Designing a minibinder against ribosomal protein uS17

The binder covers a surface of beta strands and adjoining loops on small ribosomal subunit protein uS17 from Chlamydiota, where nonpolar side chains lie among charged ones. It is an 84-residue minibinder that presents two helices and the loop between them.

Target sequence: MTDRGKRKVVSGVVVSDKMTKTAVVFVERTYRHAKYGKVVKSAKKYYAHDGSANPSKVGDVVTIEECRPMSKLKRWRVIESASAK

Starting binder: PPRLSREEFVRRAKELLEEIEELAEDEEDEVIKMQIRILRIIVDGVENEDEDGEIDFDLEEFIEDNGEDFLKLLEDLLEKLRAQ

Computed backbone of the complex, before any changes:
Amino acid sequence: MTDRGKRKVVSGVVVSDKMTKTAVVFVERTYRHAKYGKVVKSAKKYYAHDGSANPSKVGDVVTIEECRPMSKLKRWRVIESASAK
Amino acid sequence: PPRLSREEFVRRAKELLEEIEELAEDEEDEVIKMQIRILRIIVDGVENEDEDGEIDFDLEEFIEDNGEDFLKLLEDLLEKLRAQ
Repeated sequence: MTDRGKRKVVSGVVVSDKMTKTAVVFVERTYRHAKYGKVVKSAKKYYAHDGSANPSKVGDVVTIEECRPMSKLKRWRVIESASAK
Repeated sequence: PPRLSREEFVRRAKELLEEIEELAEDEEDEVIKMQIRILRIIVDGVENEDEDGEIDFDLEEFIEDNGEDFLKLLEDLLEKLRAQ
């Protein structure tokens, strides 16, 4: 079984919404460090399209989906969001 | 000047995050818990200069483009936790 052709979906936190219709989203990633043999956590930055009438706000947890390039940097779009409380 | 240096960013972010983590020790809201995990990862990565490739983004670019918003997010989260 292969995952070919499936769009990736990840969740992260919006840290900036200054760009028009674009959320800057940081996503947690966990891996084992080759040098030390321990579990390490890292973060990756994504630019996600968020063109809805109710765009995600800074601090929201969002789910983003890989999509066709909308610009040089923007290959993701927001498909779900949740606010604390 | 109003530009945010890496050192100033780290100092401010660590101070805020440490208090956030203390207040959130027993937090049950999954959104808040994810926020704190990711914020800690980012701050630690910036502080340690990403020697081992733990951060996959340019640190000076991040601070220049997103640093103030990041600090604001920490401040807002802290205020939320203080208010309960």

All structures here are computed, and every effect comes from scoring a predicted interface rather than from measurement. Each round changes the incumbent, the best binder so far, and a variant is carried forward only where stated.

Round 1. Problem: Binder Asn66, in helix 3, grazes target Ser16. Is N66R likely to hurt the interaction? Solution: Yes, it likely does. Arginine forms a salt bridge with target Asp17 and meets Val58, but a long, charged side chain seems to suit this site poorly.

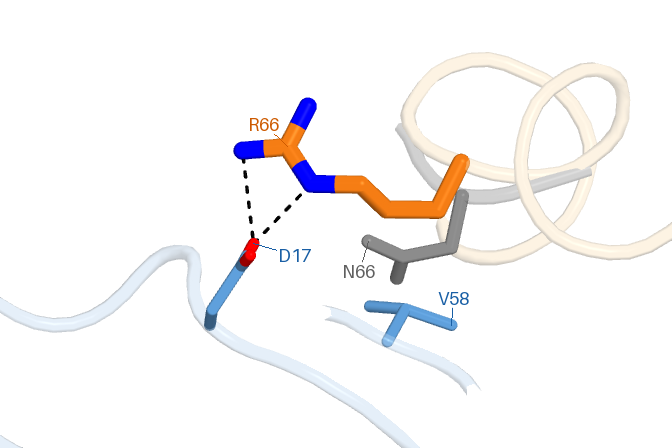
N66R near target Asp17 and Val58, with the old side chain gray, the new one orange and target residues blue. These views use one predicted model apiece and draw its polar contacts as dashes; the discussion ignores those that don't recur across predictions.

Round 2. Problem: Binder Gln35, in helix 2, rests on target Val13 and hydrogen-bonds to the Gly59 backbone. Tighter or looser predicted binding after Q35L? Solution: Looser. Leucine keeps Val13 but cannot make the hydrogen bond, and gains nothing in exchange, which may explain the drop. Binder Lys80 also loses its bond to the target Ala84 backbone.

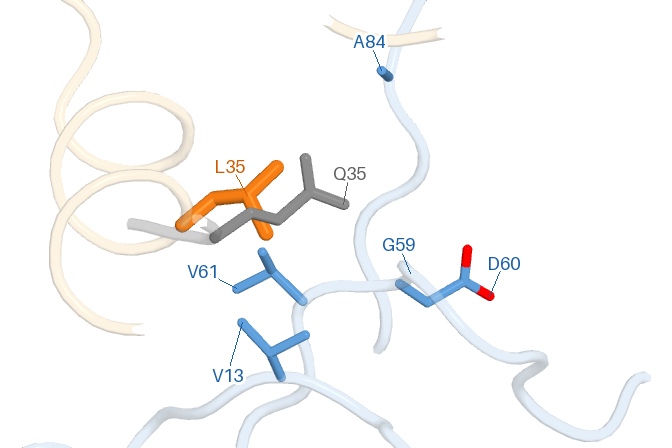
Q35L with target Val13, Gly59 and Val61.

Round 3. Problem: Binder Asp52, in the loop, skims target Tyr31. Relative to the incumbent, is D52N predicted to bind more tightly or more loosely? Solution: Neither. Asparagine stays just as peripheral, so the charge probably matters little. A new backbone hydrogen bond between binder Glu54 and target Ala43 brings no evident benefit.

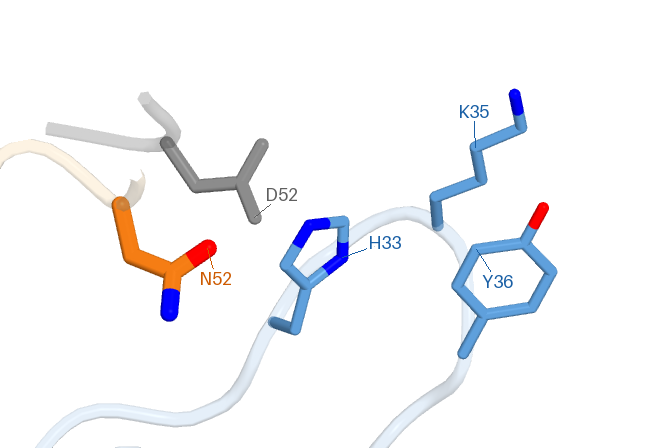
D52N with target His33, Lys35 and Tyr36.

Round 4. Problem: Binder Gln35 meets target Val13 and Gly59, binder Ile38 covers target Gly12, Val13, Phe26 and Glu28, and binder Asp69 pairs with target Lys18. True or false: the Q35N, I38L, D69L variant is predicted to bind less tightly. Solution: True, by a large margin. The complex cannot be modelled reliably, so there are no contacts to interpret, and no single change can be blamed.

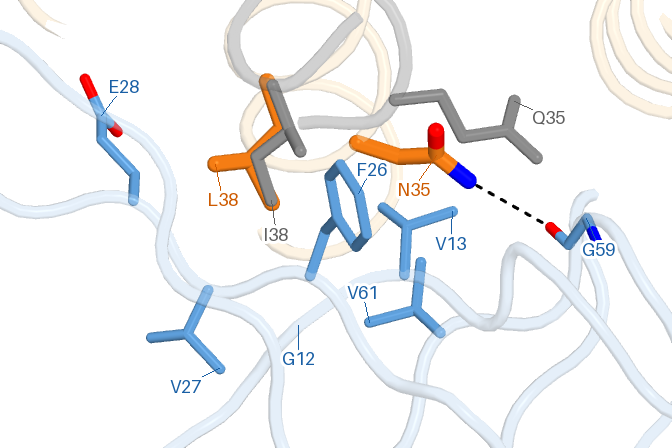
I38L and Q35N with target Val13, Phe26 and Gly59.

Round 5. Problem: Binder Gln35 and Ile38 share target Val13, while loop residue Glu49 has no lasting partner. Are Q35I, I38V and E49K together likely to harm binding? Solution: No, they are likely neutral. Ile35 touches target Val13 and Val61, the smaller Val38 keeps Val13 and Phe26, and Lys49 stays free. Added nonpolar contact may offset the lost Gly59 hydrogen bond, which appears dispensable in this combination.

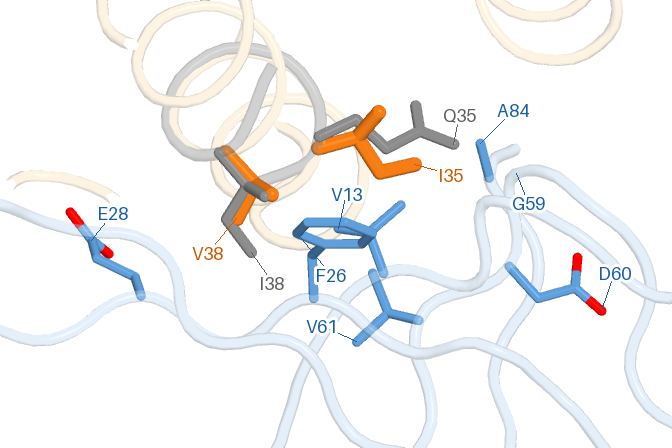
I38V and Q35I with target Val13, Phe26 and Val61.

Round 6. Problem: Binder Ile32, in helix 2, leans on target Ala84. Compare I32T with the incumbent: which is predicted to bind more tightly? Solution: They look equivalent. Threonine lets go of Ala84, suggesting that this edge contact is minor. Elsewhere, binder Ile55 reaches target Phe26 and binder Leu73 leaves target Val58.

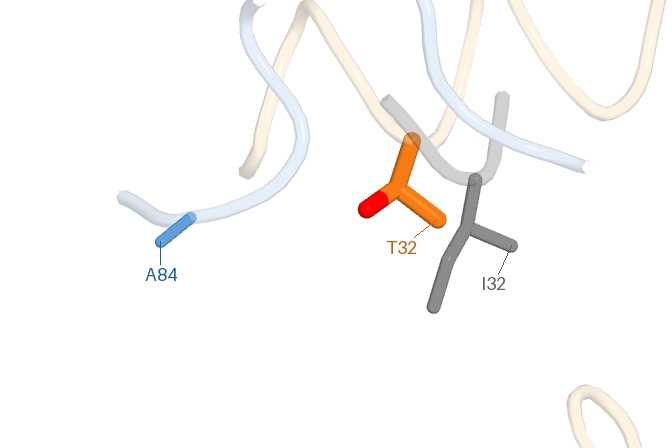
I32T with target Ala84.

Round 7. Problem: Binder Asp29 brushes target Lys85, binder Met34 lies against target Val61, and binder Arg37 forms a salt bridge with target Glu28. Would you expect D29E, M34S and R37W to hurt the interaction? Solution: Yes, they likely do. No trustworthy arrangement emerges. Removing both a nonpolar side chain and a charge pair from helix 2 is a plausible cause.

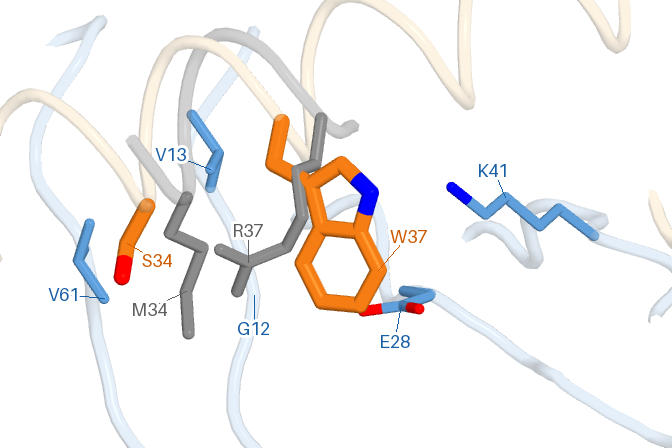
R37W and M34S with target Glu28 and Val61.

Round 8. Problem: Binder Gln35 bonds to target Gly59, binder Glu54 grazes target Tyr31, Ser42 and Ala43, and binder Phe62 sits against target Phe26. Tighter or looser predicted binding after Q35L, E54R and F62N? Solution: Looser. Leu35 keeps only target Val13, Arg54 skims Tyr31 and Val40, and Asn62 trades Phe26 for a faint touch on Lys45. Q35L was unfavorable alone, so the cost of losing the aromatic contact is unclear.

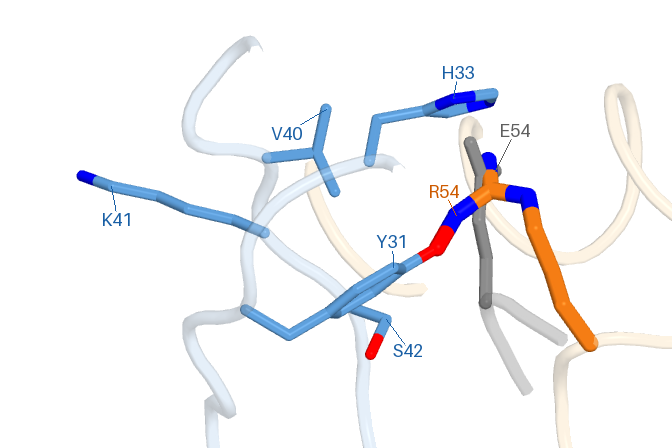
E54R with target Tyr31, Val40 and Ser42.

Round 9. Problem: Binder Asn66 lies at the fringe of target Ser16. Relative to the incumbent, is N66L predicted to be a tighter or a looser binder? Solution: Much tighter, and it becomes the incumbent. Leucine settles against target Phe26 and binder Leu73 reaches target Val15, although binder Lys80 loses some contact with the target's tail. A medium-sized nonpolar side chain probably completes the hydrophobic cluster where asparagine and arginine do not.

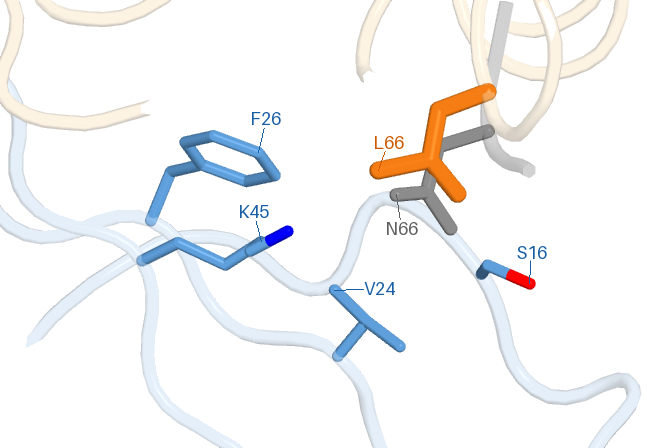
N66L with target Ser16, Val24 and Phe26.

Round 10. Problem: Binder Phe57, in the loop, touches target Phe26 and Lys45. True or false: F57G is predicted to bind less tightly than the incumbent. Solution: False; predicted binding is roughly equal. Glycine gives up both partners, while binder Glu54 gains a hydrogen bond to target Tyr31. Other binder side chains may cover Phe26 well enough.

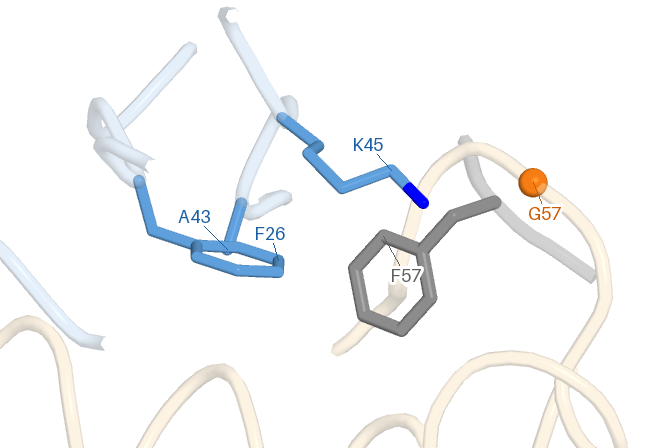
F57G with target Phe26, Ala43 and Lys45.

Round 11. Problem: Binder Ile41 spans target Glu28 and Lys41 through Ala43. Binder Asp56 pairs with target Lys44 and bonds to the Ala43 and Lys45 backbone, and binder Leu73 meets target Val15, Val58 and Gly59. Are I41A, D56E and L73F likely to be harmful? Solution: Yes, likely very harmful. Ala41 retains only target Glu28, Glu56 shifts its salt bridge to Arg29, and Phe73 loses Val15. Binder Leu66 also leaves target Phe26, so a disturbed hydrophobic cluster may be responsible.

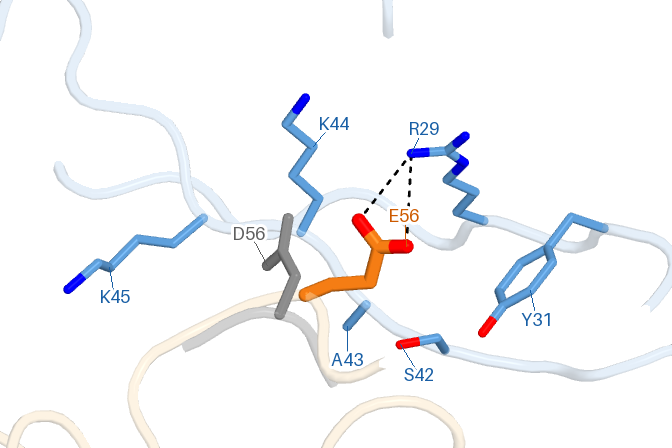
D56E with target Arg29, Ala43 and Lys44.

Round 12. Problem: Binder Ile42, in helix 2, abuts target Phe26. Which is predicted to bind more tightly, I42Y or the incumbent? Solution: The incumbent, by far. Tyrosine touches target Phe26 and Ala43, but binder Leu66 moves from Phe26 to Ser16. The larger ring seems to crowd out a valuable neighbor.

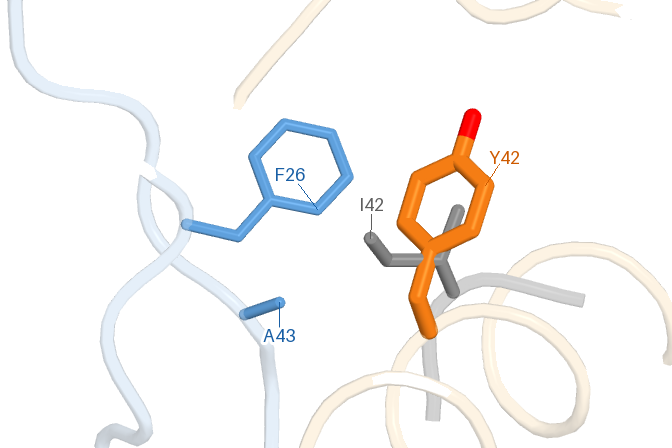
I42Y with target Phe26 and Ala43.

Round 13. Problem: Binder Asp52 touches target His33, the backbone of binder Gly53 bonds to target Tyr31, and binder Lys80 meets target Ala84 and Lys85. Are D52R, G53Y and K80R likely to hurt the interaction? Solution: No, they should help, and this variant becomes the incumbent. Arg52 and binder Glu54 make backbone hydrogen bonds with target Lys41, Tyr53 lies along that lysine, and Arg80 holds target Ala84 and Lys85. Pairing the loop with the target strand may explain the gain, but the credit belongs to the set.

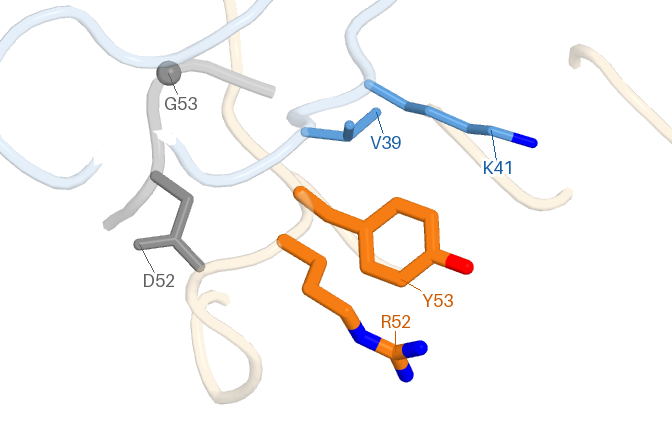
D52R and G53Y with target Val39 and Lys41.

Round 14. Problem: Binder Leu66 now nestles against target Val24 and Phe26. Tighter or looser predicted binding after L66W? Solution: Much looser. Tryptophan meets target Ser16 instead, while binder Phe70 loses target Val15 and binder Tyr53 loses target Lys41. The site apparently limits size as well as polarity.

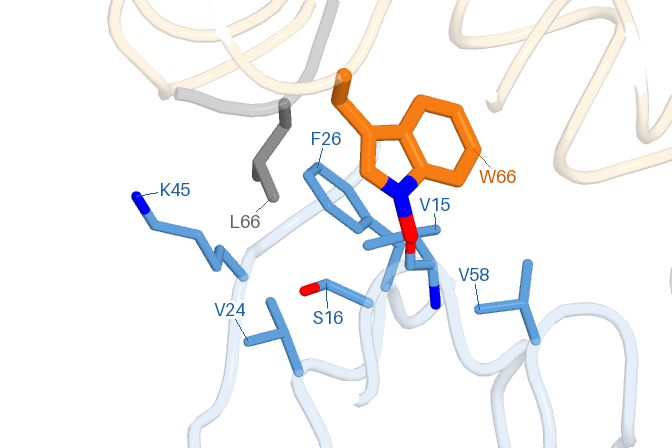
L66W with target Ser16, Val24 and Phe26.

Round 15. Problem: Binder Val31 touches target Val61 and Ala82 through Ala84, binder Ile41 spans target Glu28 and Lys41 through Ala43, and binder Asp69 engages target Ser16 and Lys18. Relative to the incumbent, is the V31L, I41W, D69Q variant a tighter or a looser binder in the prediction? Solution: Far looser. Its placement on the target is too uncertain to read. Extra bulk and a lost charge are both possible causes.

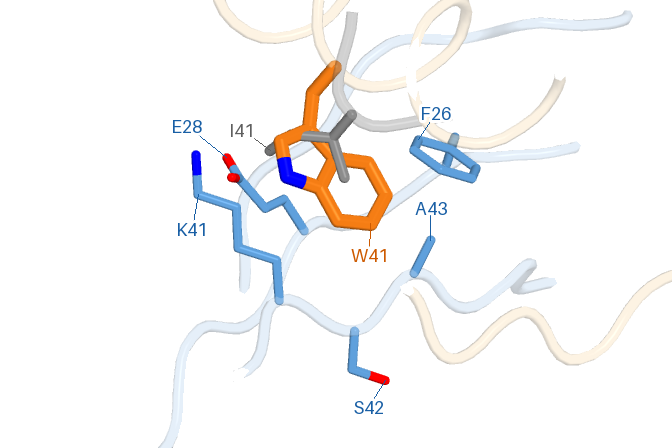
I41W with target Glu28, Lys41 and Ala43.

Round 16. Problem: Binder Arg52 bonds to the target Lys41 backbone, binder Asp56 pairs with target Arg29 and Lys44, and binder Leu66 covers target Val24 and Phe26. True or false: R52K, D56V and L66A together weaken predicted binding. Solution: True, and greatly. Lys52 only skims the strand, Val56 forms no salt bridges despite a backbone bond to target Ala43, and Ala66 reaches nothing. Shortening Leu66 is a reasonable suspect, though it is not isolated here.

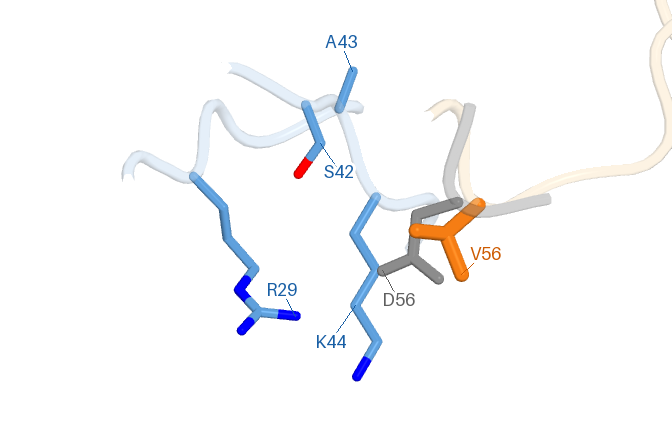
D56V with target Arg29, Ala43 and Lys44.

Round 17. Problem: Binder Glu51 pairs with target Lys38, binder Arg52 and Glu54 bond to the target Lys41 backbone, and Glu54 also meets target Tyr31 and Val40. Are E51Q, R52V and E54L likely to be harmful? Solution: Yes, likely harmful. Gln51 loses its partner, Val52 hardly reaches the strand, and Leu54 rests on target Ala43. Binder Tyr53 also leaves target Lys41. The loop's polar contacts seem to go without adequate replacement.

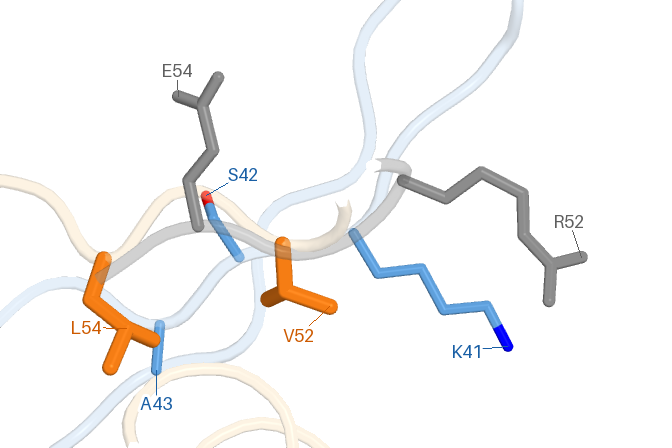
E54L and R52V with target Lys41, Ser42 and Ala43.

Round 18. Problem: Binder Glu54 hydrogen-bonds to target Tyr31 and the Lys41 backbone, and touches Val40. Which is predicted to bind more tightly, E54P or the incumbent? Solution: Neither stands out. Proline fits against target Tyr31, Val40 and Ser42, while binder Arg52 and Tyr53 release target Lys41. Close packing may substitute for the hydrogen bonds, so the strand pairing appears replaceable.

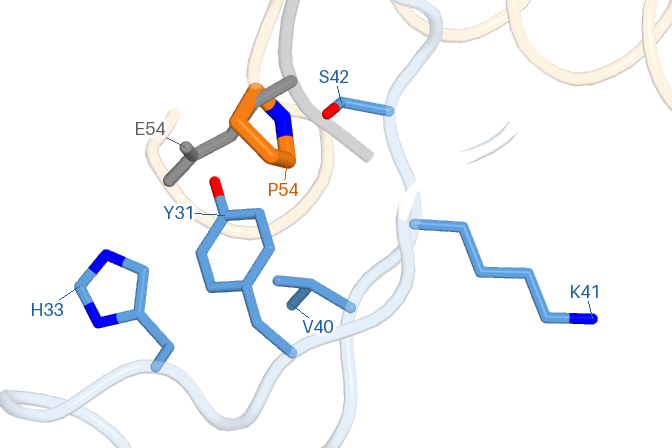
E54P with target Tyr31, Val40 and Ser42.

Round 19. Problem: Binder Ile41 lies across target Glu28, Lys41, Ser42 and Ala43. Is I41A alone likely to hurt the interaction? Solution: No, it probably stays the same. Alanine keeps only target Glu28, but binder Asp44 gains a salt bridge with target Lys41, perhaps compensating. This hints that round 11 suffered from its other changes, although the incumbent then was different.

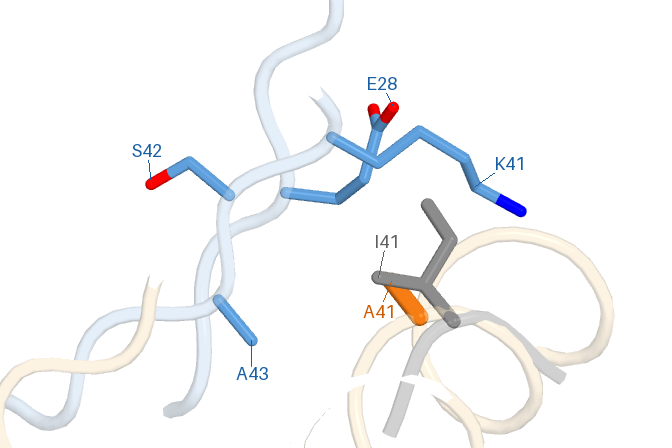
I41A with target Glu28, Lys41 and Ala43.

The best design comes from round 13 and carries N66L, D52R, G53Y and K80R. It is predicted to bind much more tightly than the start, with a confidently modelled interface.

Final binder: PPRLSREEFVRRAKELLEEIEELAEDEEDEVIKMQIRILRIIVDGVENEDERYEIDFDLEEFIEDLGEDFLKLLEDLLERLRAQ

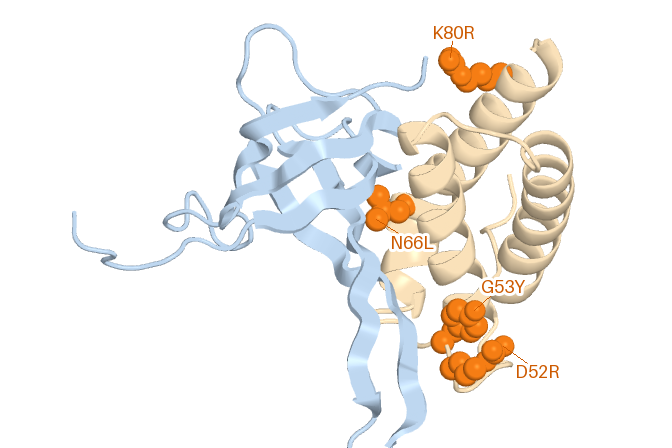
The final complex, with the target pale blue, the binder pale orange and side chains that differ from the start as orange spheres.

The predictions favor, above all, well-fitted nonpolar cover for target Phe26 and the nearby Val13, Val15 and Val24. Binder Leu66 has the clearest support, working alongside Ile38, Ile42, Phe62, Phe70 and Leu73. Avoid arginine or tryptophan at binder position 66, tyrosine at 42, and leucine in place of Gln35.

Around that cluster, the favored design matches charges, with binder Arg37 facing target Glu28 and binder Glu51, Asp56 and Asp69 facing target lysines, though none of these is changed alone. The predictions also favor binder Arg52, Tyr53 and Arg80 as a set, and accept either hydrogen bonding or proline packing at 54. Binder positions 32, 41 and 57 each tolerate a smaller side chain, so they look like the places with the most room to vary.